Scientist: The target is an arthropod alpha-actinin-like protein: MGELRGLKALEAWSRKATDGYKGVKVCNLTTSWRDGLAFCALIHHFRPDLIEFDSLTKENALFNNQLAFSVAAKHLGVTALLDAEDMVTCAEPDLWSVATYLSQFYEVFEGSKHRTTTTDKPSTQPSNH

The starting nanobody, numbered sequentially like the target, is: DVQLQESGGGSVQAGGSLTLSCTASGLESRDVAMGWYRQAPGKERELIATIYDGVGTNYKDSVQGRFIITRDNTGDNTKSTVTLQMNRLKPEDTAVYYCNTFELGTGRRTWGQGTRVTVSS

A model of the two together, with the target as the first chain:
């Protein structure tokens, strides 16, 4: 990722991946991520087997962040660089912290996507070892 | 296959309490979300409470503080039981309550057959 262009690209990528999720509208790399629904939607978009998205509400922001960070670490190898309590209590999460965390998802999903999403629309995801 | 057995429903006066139980069997791992949805006549099924092992609990706002979901993780990982303690029940809580599991990693969702709860004013 370049400097500002890399941040804009990461924002656009995450916005596209989370488009259509109820209660999720990615407008930035800070406040849009506070309630944890955008993180859960991002995970669900690429791995719907890991998140039961329709059971989540924006009002349970601490739980949503805890879920996203735990699932991502356990199942995707994404290191939990953010603290769920900080996301909820901080009015404006640190841009670079959120961007660094999201860049891990970009690496995991875009690399894996190019290897696994080639041709068959109805196929299920194979092994994720 | 995952199978769910629900119990504990019935009729109670407003202000009373009921406990629902749901036992899941045939689980492939403990990495599963378990909980309840409910459906009142003519309404859509709605989330009430879920519990994720090692993460926490998620409640619908209207039941927060009145309902308590707990999960027994002391057995092997093919069987698990969740309990919903419903306190200070209101006529608006009248519905069929459905146990639900969502297995992480497989995406398999399983529904119970439903347990009727009736709250009289």
């Amino acid at each position: 990722m370049g400097e500002l262009r890399g941040l804009k690209a990461l924002e656009a990528w995450s916005r596209k991946a989370t488009d259509g999720y109820k209660g999720v509208k990615v407008c930035n790399l800070t406040t849009s991520w506070r309630d944890g629904l955008a993180f859960c939607a991002l995970i669900h978009h690429f791995r719907p087997d890991l998140i039961e998205f329709d059971s989540l509400t924006k009002e349970n922001a601490l739980f949503n962040n805890q879920l996203a960070f735990s699932v991502a670490a356990k199942h995707l190898g994404v290191t939990a660089l953010l603290d769920a309590e900080d996301m909820v209590t901080c009015a404006e999460p640190d841009l670079w912290s959120v961007a660094t965390y999201l860049s891990q998802f970009y690496e995991v999903f875009e690399g894996s996507k190019h290897r696994t999403t080639t041709t068959d629309k109805p196929s299920t995801q194979p092994s994720n070892h | 296959d995952v199978q769910l057995q629900e119990s504990g429903g019935g009729s109670v006066q407003a202000g009373g309490s009921l406990t629902l139980s749901c036992t899941a069997s045939g689980l492939e791992s403990r990495d599963v979300a378990m909980g309840w949805y409910r459906q009142a006549p003519g309404k859509e099924r709605e989330l009430i409470a879920t519990i994720y092992d090692g993460v926490g609990t998620n409640y619908k706002d209207s039941v927060q503080g009145r309902f308590i979901i707990t999960r027994d993780n002391t057995g092997d990982n093919t069987k698990s039981t969740v309990t919903l303690q419903m306190n200070r029940l209101k006529p608006e809580d009248t519905a069929v309550y459905y146990c639900n599991t969502f297995e992480l990693g497989t995406g398999r969702r399983t529904w119970g057959q439903g347990t009727r709860v009736t709250v009289s004013s």

Colleague: Every structure and outcome here is computed, and none rests on a binding measurement.

Scientist: The first step mutates the binder's CDR3, T to P at position 106 and R to K at 109. Is the effect on affinity positive, negative or null?

Colleague: Strongly negative, in the prediction. R109 forms a salt bridge with target E52, while T106 only grazes target D49. The variant has no reliable pose. Lysine keeps the charge, so proline may be distorting the loop, but this pair can't establish that.

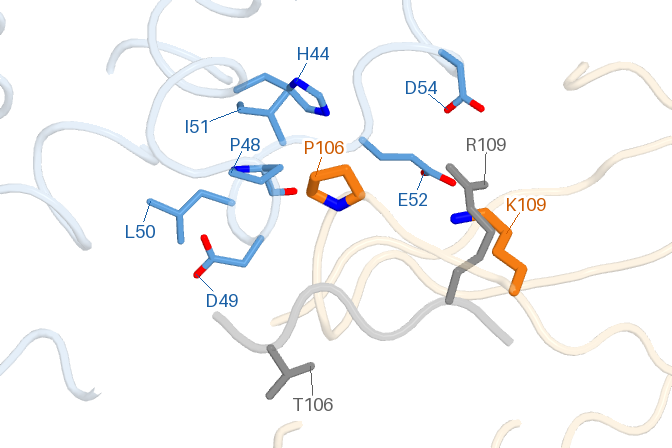
T106P and R109K overlaid on the parent's pose near target D49 and E52, with old side chains gray, new ones orange and target residues blue. The close-ups each come from a single predicted structure, whose polar contacts are dashed; the text counts only contacts that most of the models share.

Scientist: What about D to G at position 31 with T to V at 57? Worth it?

Colleague: Probably not; binding is predicted to fall. In CDR1, D31 makes a salt bridge to target K74 and a hydrogen bond to H75, and glycine replaces neither. Position 57 in CDR2 stays peripheral, though neighboring N58 stops packing against target N60. The missing carboxylate seems the likelier cause.

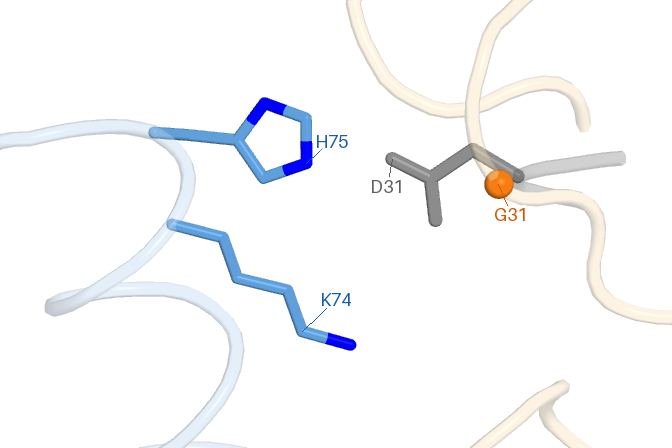
D31G beside target K74 and H75.

Scientist: Is binding preserved, improved or reduced with D to E at position 31 and F to I at 102?

Colleague: Reduced, in the model. The parent's F102, in CDR3, rests against target D49, I51 and E52. The variant docks differently, with E31 hydrogen-bonding to the backbone of target E3 and I102 against target T100. Keeping the general chemistry of both residues doesn't hold the original site.

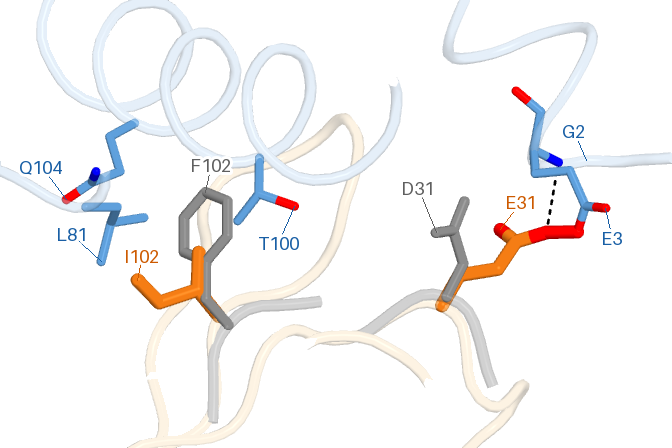
D31E and F102I near target E3 and T100, with the old binder overlaid on the new pose.

Scientist: Do Y to H at position 59 and G to K at 107 compromise binding relative to the parent?

Colleague: Yes, severely, by prediction. Y59 only skims target N60, and G107 skims target D49, yet no dependable complex emerges. Those faint contacts don't explain it; perhaps one of the residues supports its loop's shape.

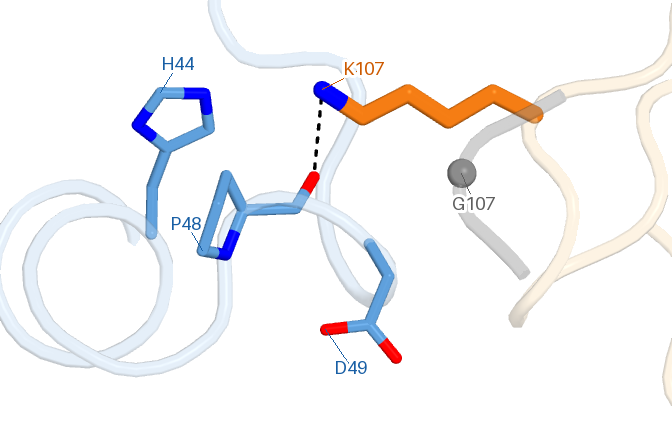
G107K near target P48 and D49.

Scientist: What happens to binding with R to K at position 109 alone?

Colleague: It's predicted to go up, so this becomes the parent. K109 keeps the packing and salt bridge with target E52, and binder F102 now also reaches target L50. The smaller cation may let CDR3 settle better. That also points to the proline as the trouble in the first step.

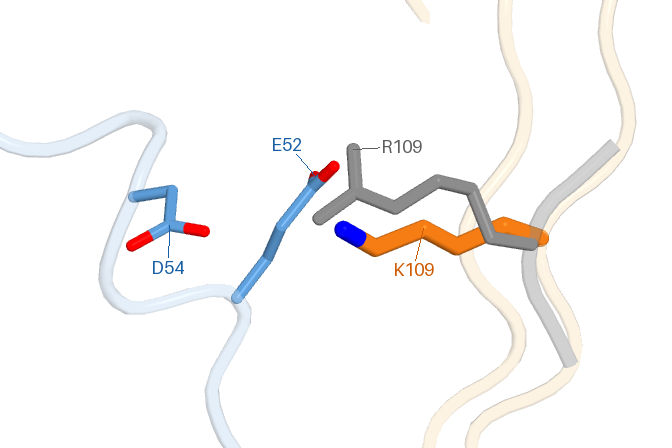
R109K beside target E52 and D54.

Scientist: Which way does affinity move with G to D at position 105?

Colleague: Sharply downward, as modelled. G105 makes a backbone-to-backbone hydrogen bond with target D49, and with aspartate there is no trustworthy pose. A side chain could crowd that close approach, and this one would also put two negative charges together.

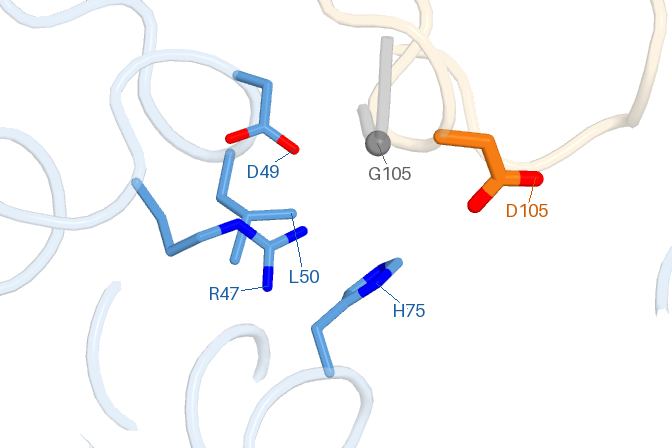
G105D overlaid on the parent's pose near target D49 and L50.

Scientist: Take F to R at position 102 with G to Y at 107. Positive, negative or null?

Colleague: Very negative, the prediction says. F102 covers target D49 through E52, G107 lies at the edge of D49, and the variant finds no convincing placement. Arginine might suit the acids but probably not L50 and I51 between them. Tyrosine's bulk could also be responsible.

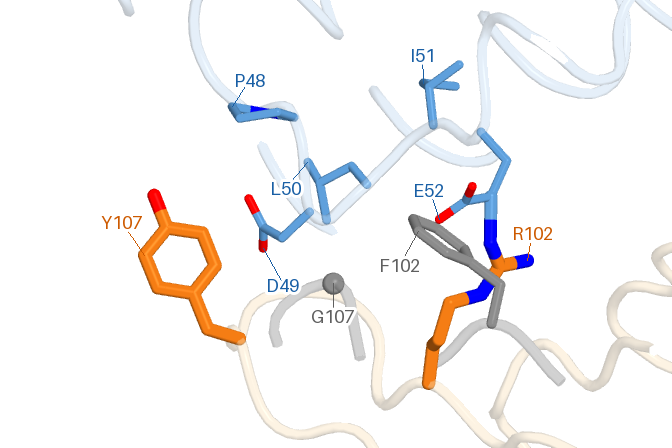
F102R and G107Y near target D49, L50, I51 and E52.

Scientist: In CDR2, are G to Y at position 56 and N to T at 58 worth making?

Colleague: Probably, yes. A gain in binding is predicted, and both carry forward. G56 hardly meets target F63, whereas Y56 packs against F63 and Q66. T58 keeps asparagine's hydrogen bond to target N60 and its packing on N60 and F63.

Binder V55 loses its contacts with target F63, Q66 and L67, but binder T50 reaches F63, and binder Y52 adds packing on V71 and a hydrogen bond to K74. Better aromatic coverage of this helix may explain the gain, though the mutations aren't separated.

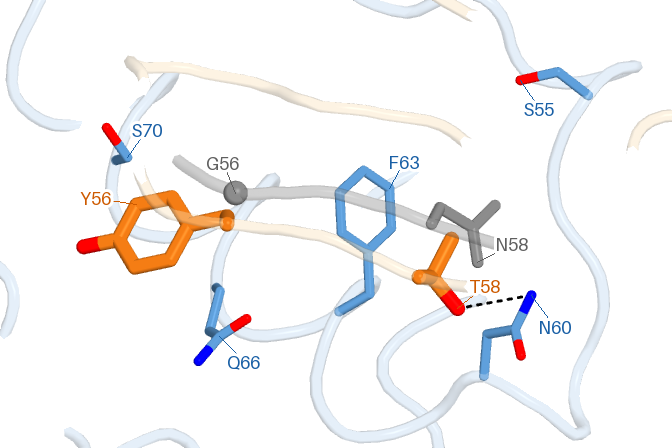
G56Y and N58T beside target N60, F63 and Q66.

Scientist: Does D to E at position 53 preserve, improve or reduce binding?

Colleague: It reduces predicted binding. D53 in CDR2 forms a salt bridge with target K74; E53 keeps it and adds a hydrogen bond to target S70. So the contacts don't account for the drop. The longer, more flexible side chain may cost more to hold in place.

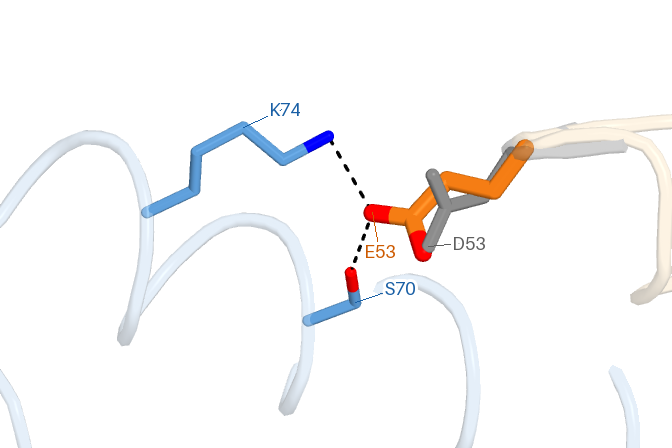
D53E beside target S70 and K74.

Scientist: Is binding compromised by Y to P at position 56 with N to W at 100?

Colleague: Yes, a large loss is predicted. P56 touches target Q66 but gives up F63. W100 packs against target E52 and S55, where asparagine only brushed E52, and binder V55 regains F63 and Q66. However, binder Y52 leaves target F63, D53 loses its bridge to K74, and T58 stops packing on N60. The additions apparently can't repay that disruption of CDR2.

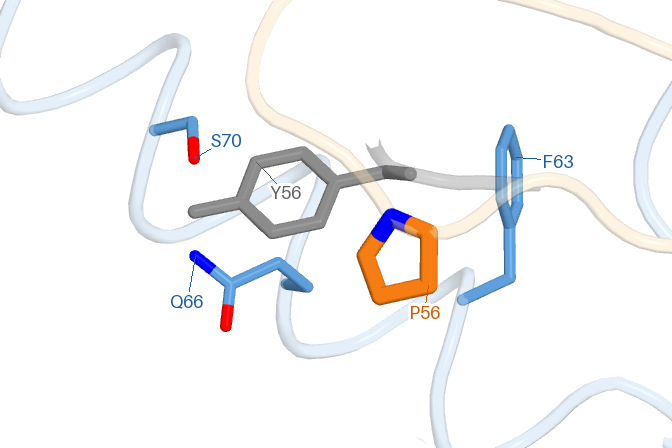
Y56P near target F63 and Q66.

Scientist: What happens with Y to E at position 52 and L to K at 104?

Colleague: Binding likely drops a long way, with no credible pose predicted. Binder Y52 lies on target F63, L67 and V71 and hydrogen-bonds to K74, while L104 in CDR3 sits on target L50, V71 and H75. Both mutations put charge against largely nonpolar surface, where shedding water would be costly.

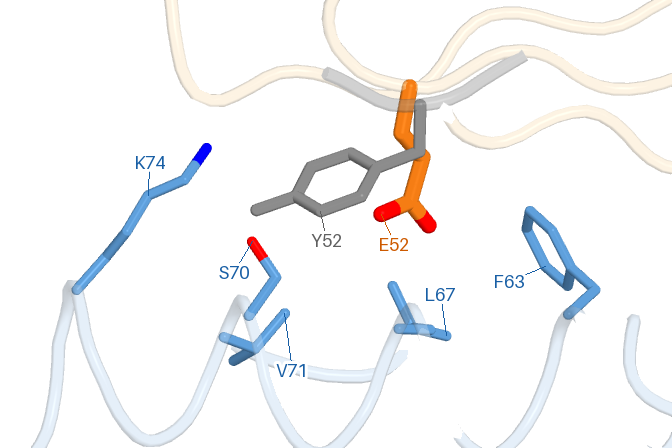
Y52E overlaid on the parent's pose near target F63, L67, V71 and K74.

Scientist: Which direction does affinity take with Y to N at position 56 and L to W at 104?

Colleague: Steeply downward in the model, which can't place the binder with confidence. Asparagine lacks the ring that covers target F63 and Q66, and tryptophan may be too big for leucine's place among target L50, V71 and H75. Either could be responsible.

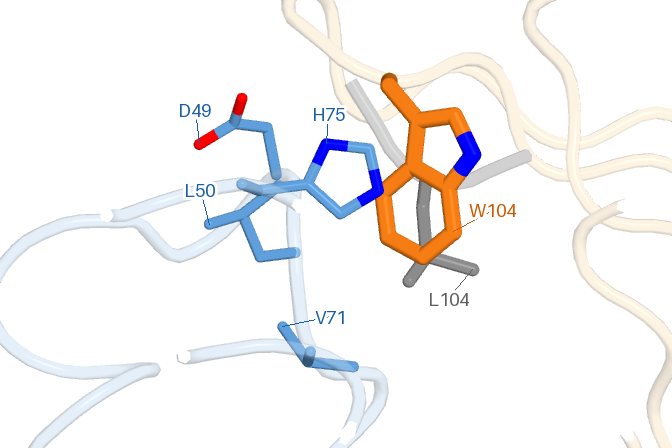
L104W near target L50, V71 and H75.

Scientist: And T to S at position 57 with L to M at 104: positive, negative or null?

Colleague: Positive, by prediction, giving a new parent. Position 57 still just grazes target F63. M104 contacts the same target L50, V71 and H75, and binder G107 gains a backbone-to-backbone hydrogen bond with target D49. Flexible, nonpolar methionine may let the loop sit closer, but serine's share is unresolved.

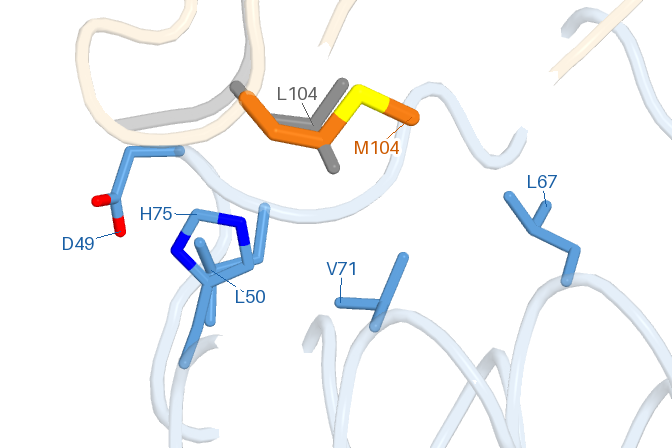
L104M among target L50, V71 and H75.

Scientist: Is it worth combining D to E at position 53 with F to L at 102?

Colleague: Probably not; predicted binding falls heavily. The parent's D53 pairs with target K74 and its F102 spans target D49 to E52, but the variant has no reliable pose. E53 alone did less damage in the previous parent, which suggests that leucine is a poor substitute for the flat ring.

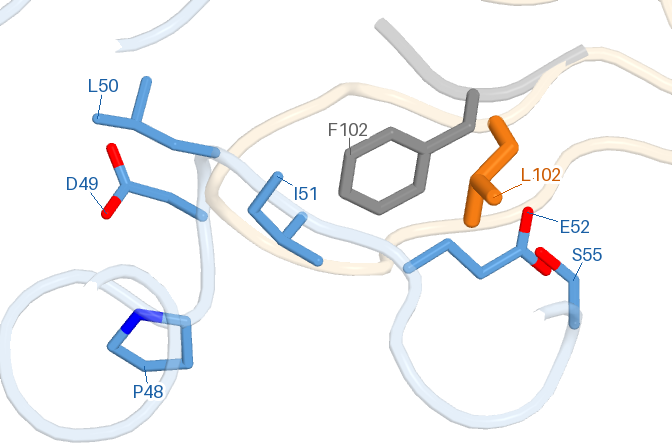
F102L overlaid on the parent's pose near target D49, L50, I51 and E52.

Scientist: With F to H at position 102 and K to Y at 109, is binding preserved, improved or reduced?

Colleague: Greatly reduced, as computed, with no settled pose. Histidine offers target L50 and I51 a smaller, more polar ring, and tyrosine can't replace lysine's salt bridge to target E52. Both changes plausibly weaken CDR3's hold on the same stretch.

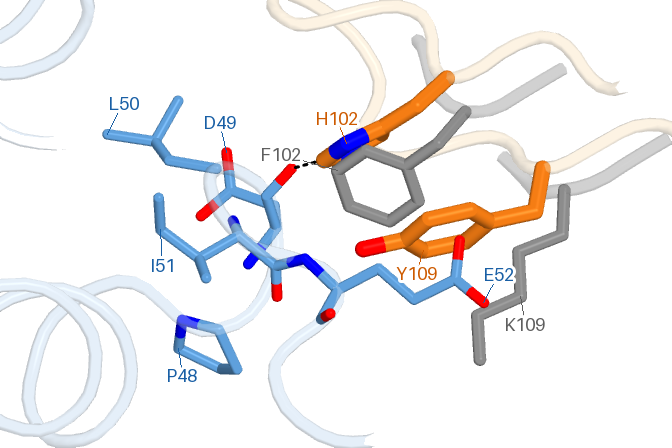
F102H and K109Y near target L50, I51 and E52.

Scientist: Do Y to P at position 56 and F to R at 102 compromise binding?

Colleague: Yes, badly, according to the prediction, and the placement is uncertain. This removes the ring on target F63 and Q66 along with the ring on target D49 to E52. Each mutation has already appeared in another poorly faring pair, but neither is tested alone.

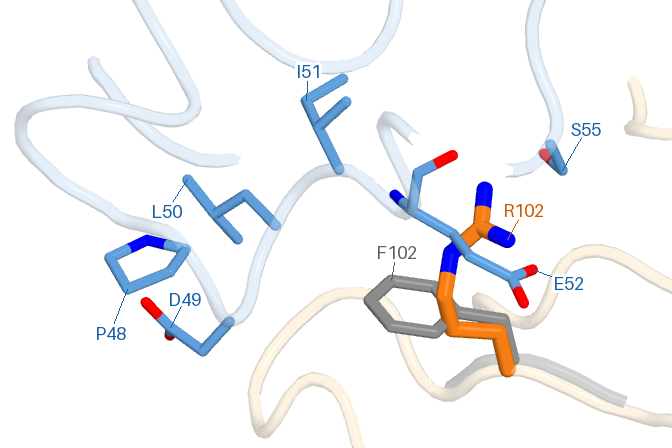
F102R overlaid on the parent's pose near target D49, L50, I51 and E52.

Scientist: What happens to binding with S to T at position 57 and T to N at 58?

Colleague: It's predicted to stay about level, and the parent stands. Position 57 remains marginal to target F63. N58 packs on target N60 and F63 as threonine does, though without the hydrogen bond to N60. Since restoring both starting residues costs little, Y56 and M104 probably drove their respective gains, unless these reversions cancel each other.

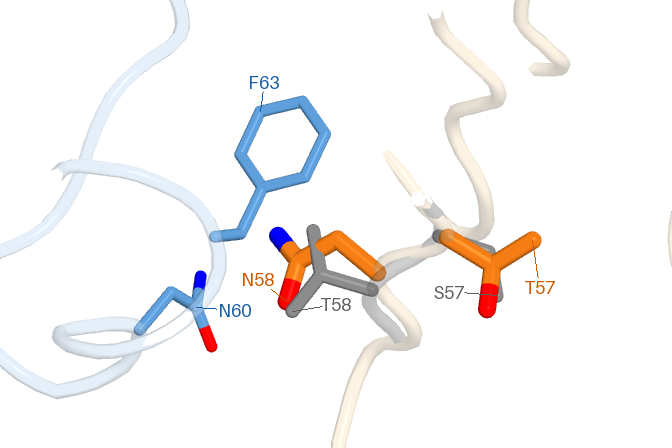
S57T and T58N beside target N60 and F63.

Scientist: Which design comes out best overall?

Colleague: The one carrying Y56, S57, T58, M104 and K109. It has a confident modelled interface and is predicted to bind far better than the start: DVQLQESGGGSVQAGGSLTLSCTASGLESRDVAMGWYRQAPGKERELIATIYDGVYSTYKDSVQGRFIITRDNTGDNTKSTVTLQMNRLKPEDTAVYYCNTFEMGTGRKTWGQGTRVTVSS

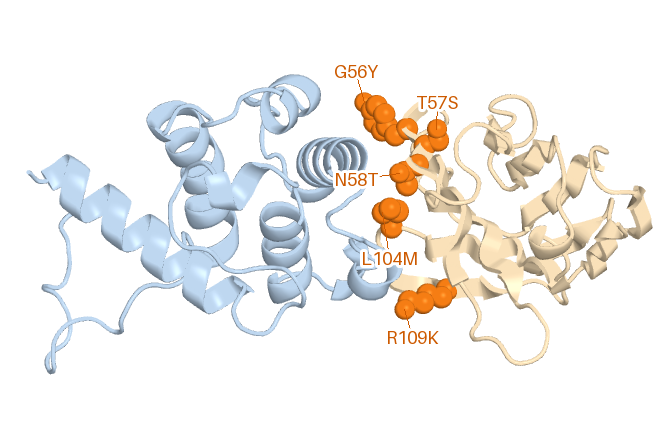
The final complex, with the target pale blue, the binder pale orange and side chains that differ from the start as orange spheres.

Scientist: So what does this target want from a binder?

Colleague: The predictions favor nonpolar packing flanked by complementary charges. Binder Y52 and Y56 supply rings for the target helix bearing F63, Q66, L67 and V71, supported by T50 and a small polar residue at 58. In CDR3, they favor phenylalanine at 102 over target D49 to E52, and a slender nonpolar residue such as methionine at 104 against target L50, V71 and H75. Binder glycines 105 and 107 bring their backbone to target D49. Aspartates at binder positions 31 and 53 pair with target K74, and lysine at 109 pairs with target E52.

The clearest things to avoid are aspartate at binder position 105, glutamate at 53 and probably proline at 106. With less certainty, because the mutations come in pairs, the predictions also disfavor replacing the rings at 52, 56 or 102, removing D31, putting charge or great bulk at 104, and adding a large side chain at 107.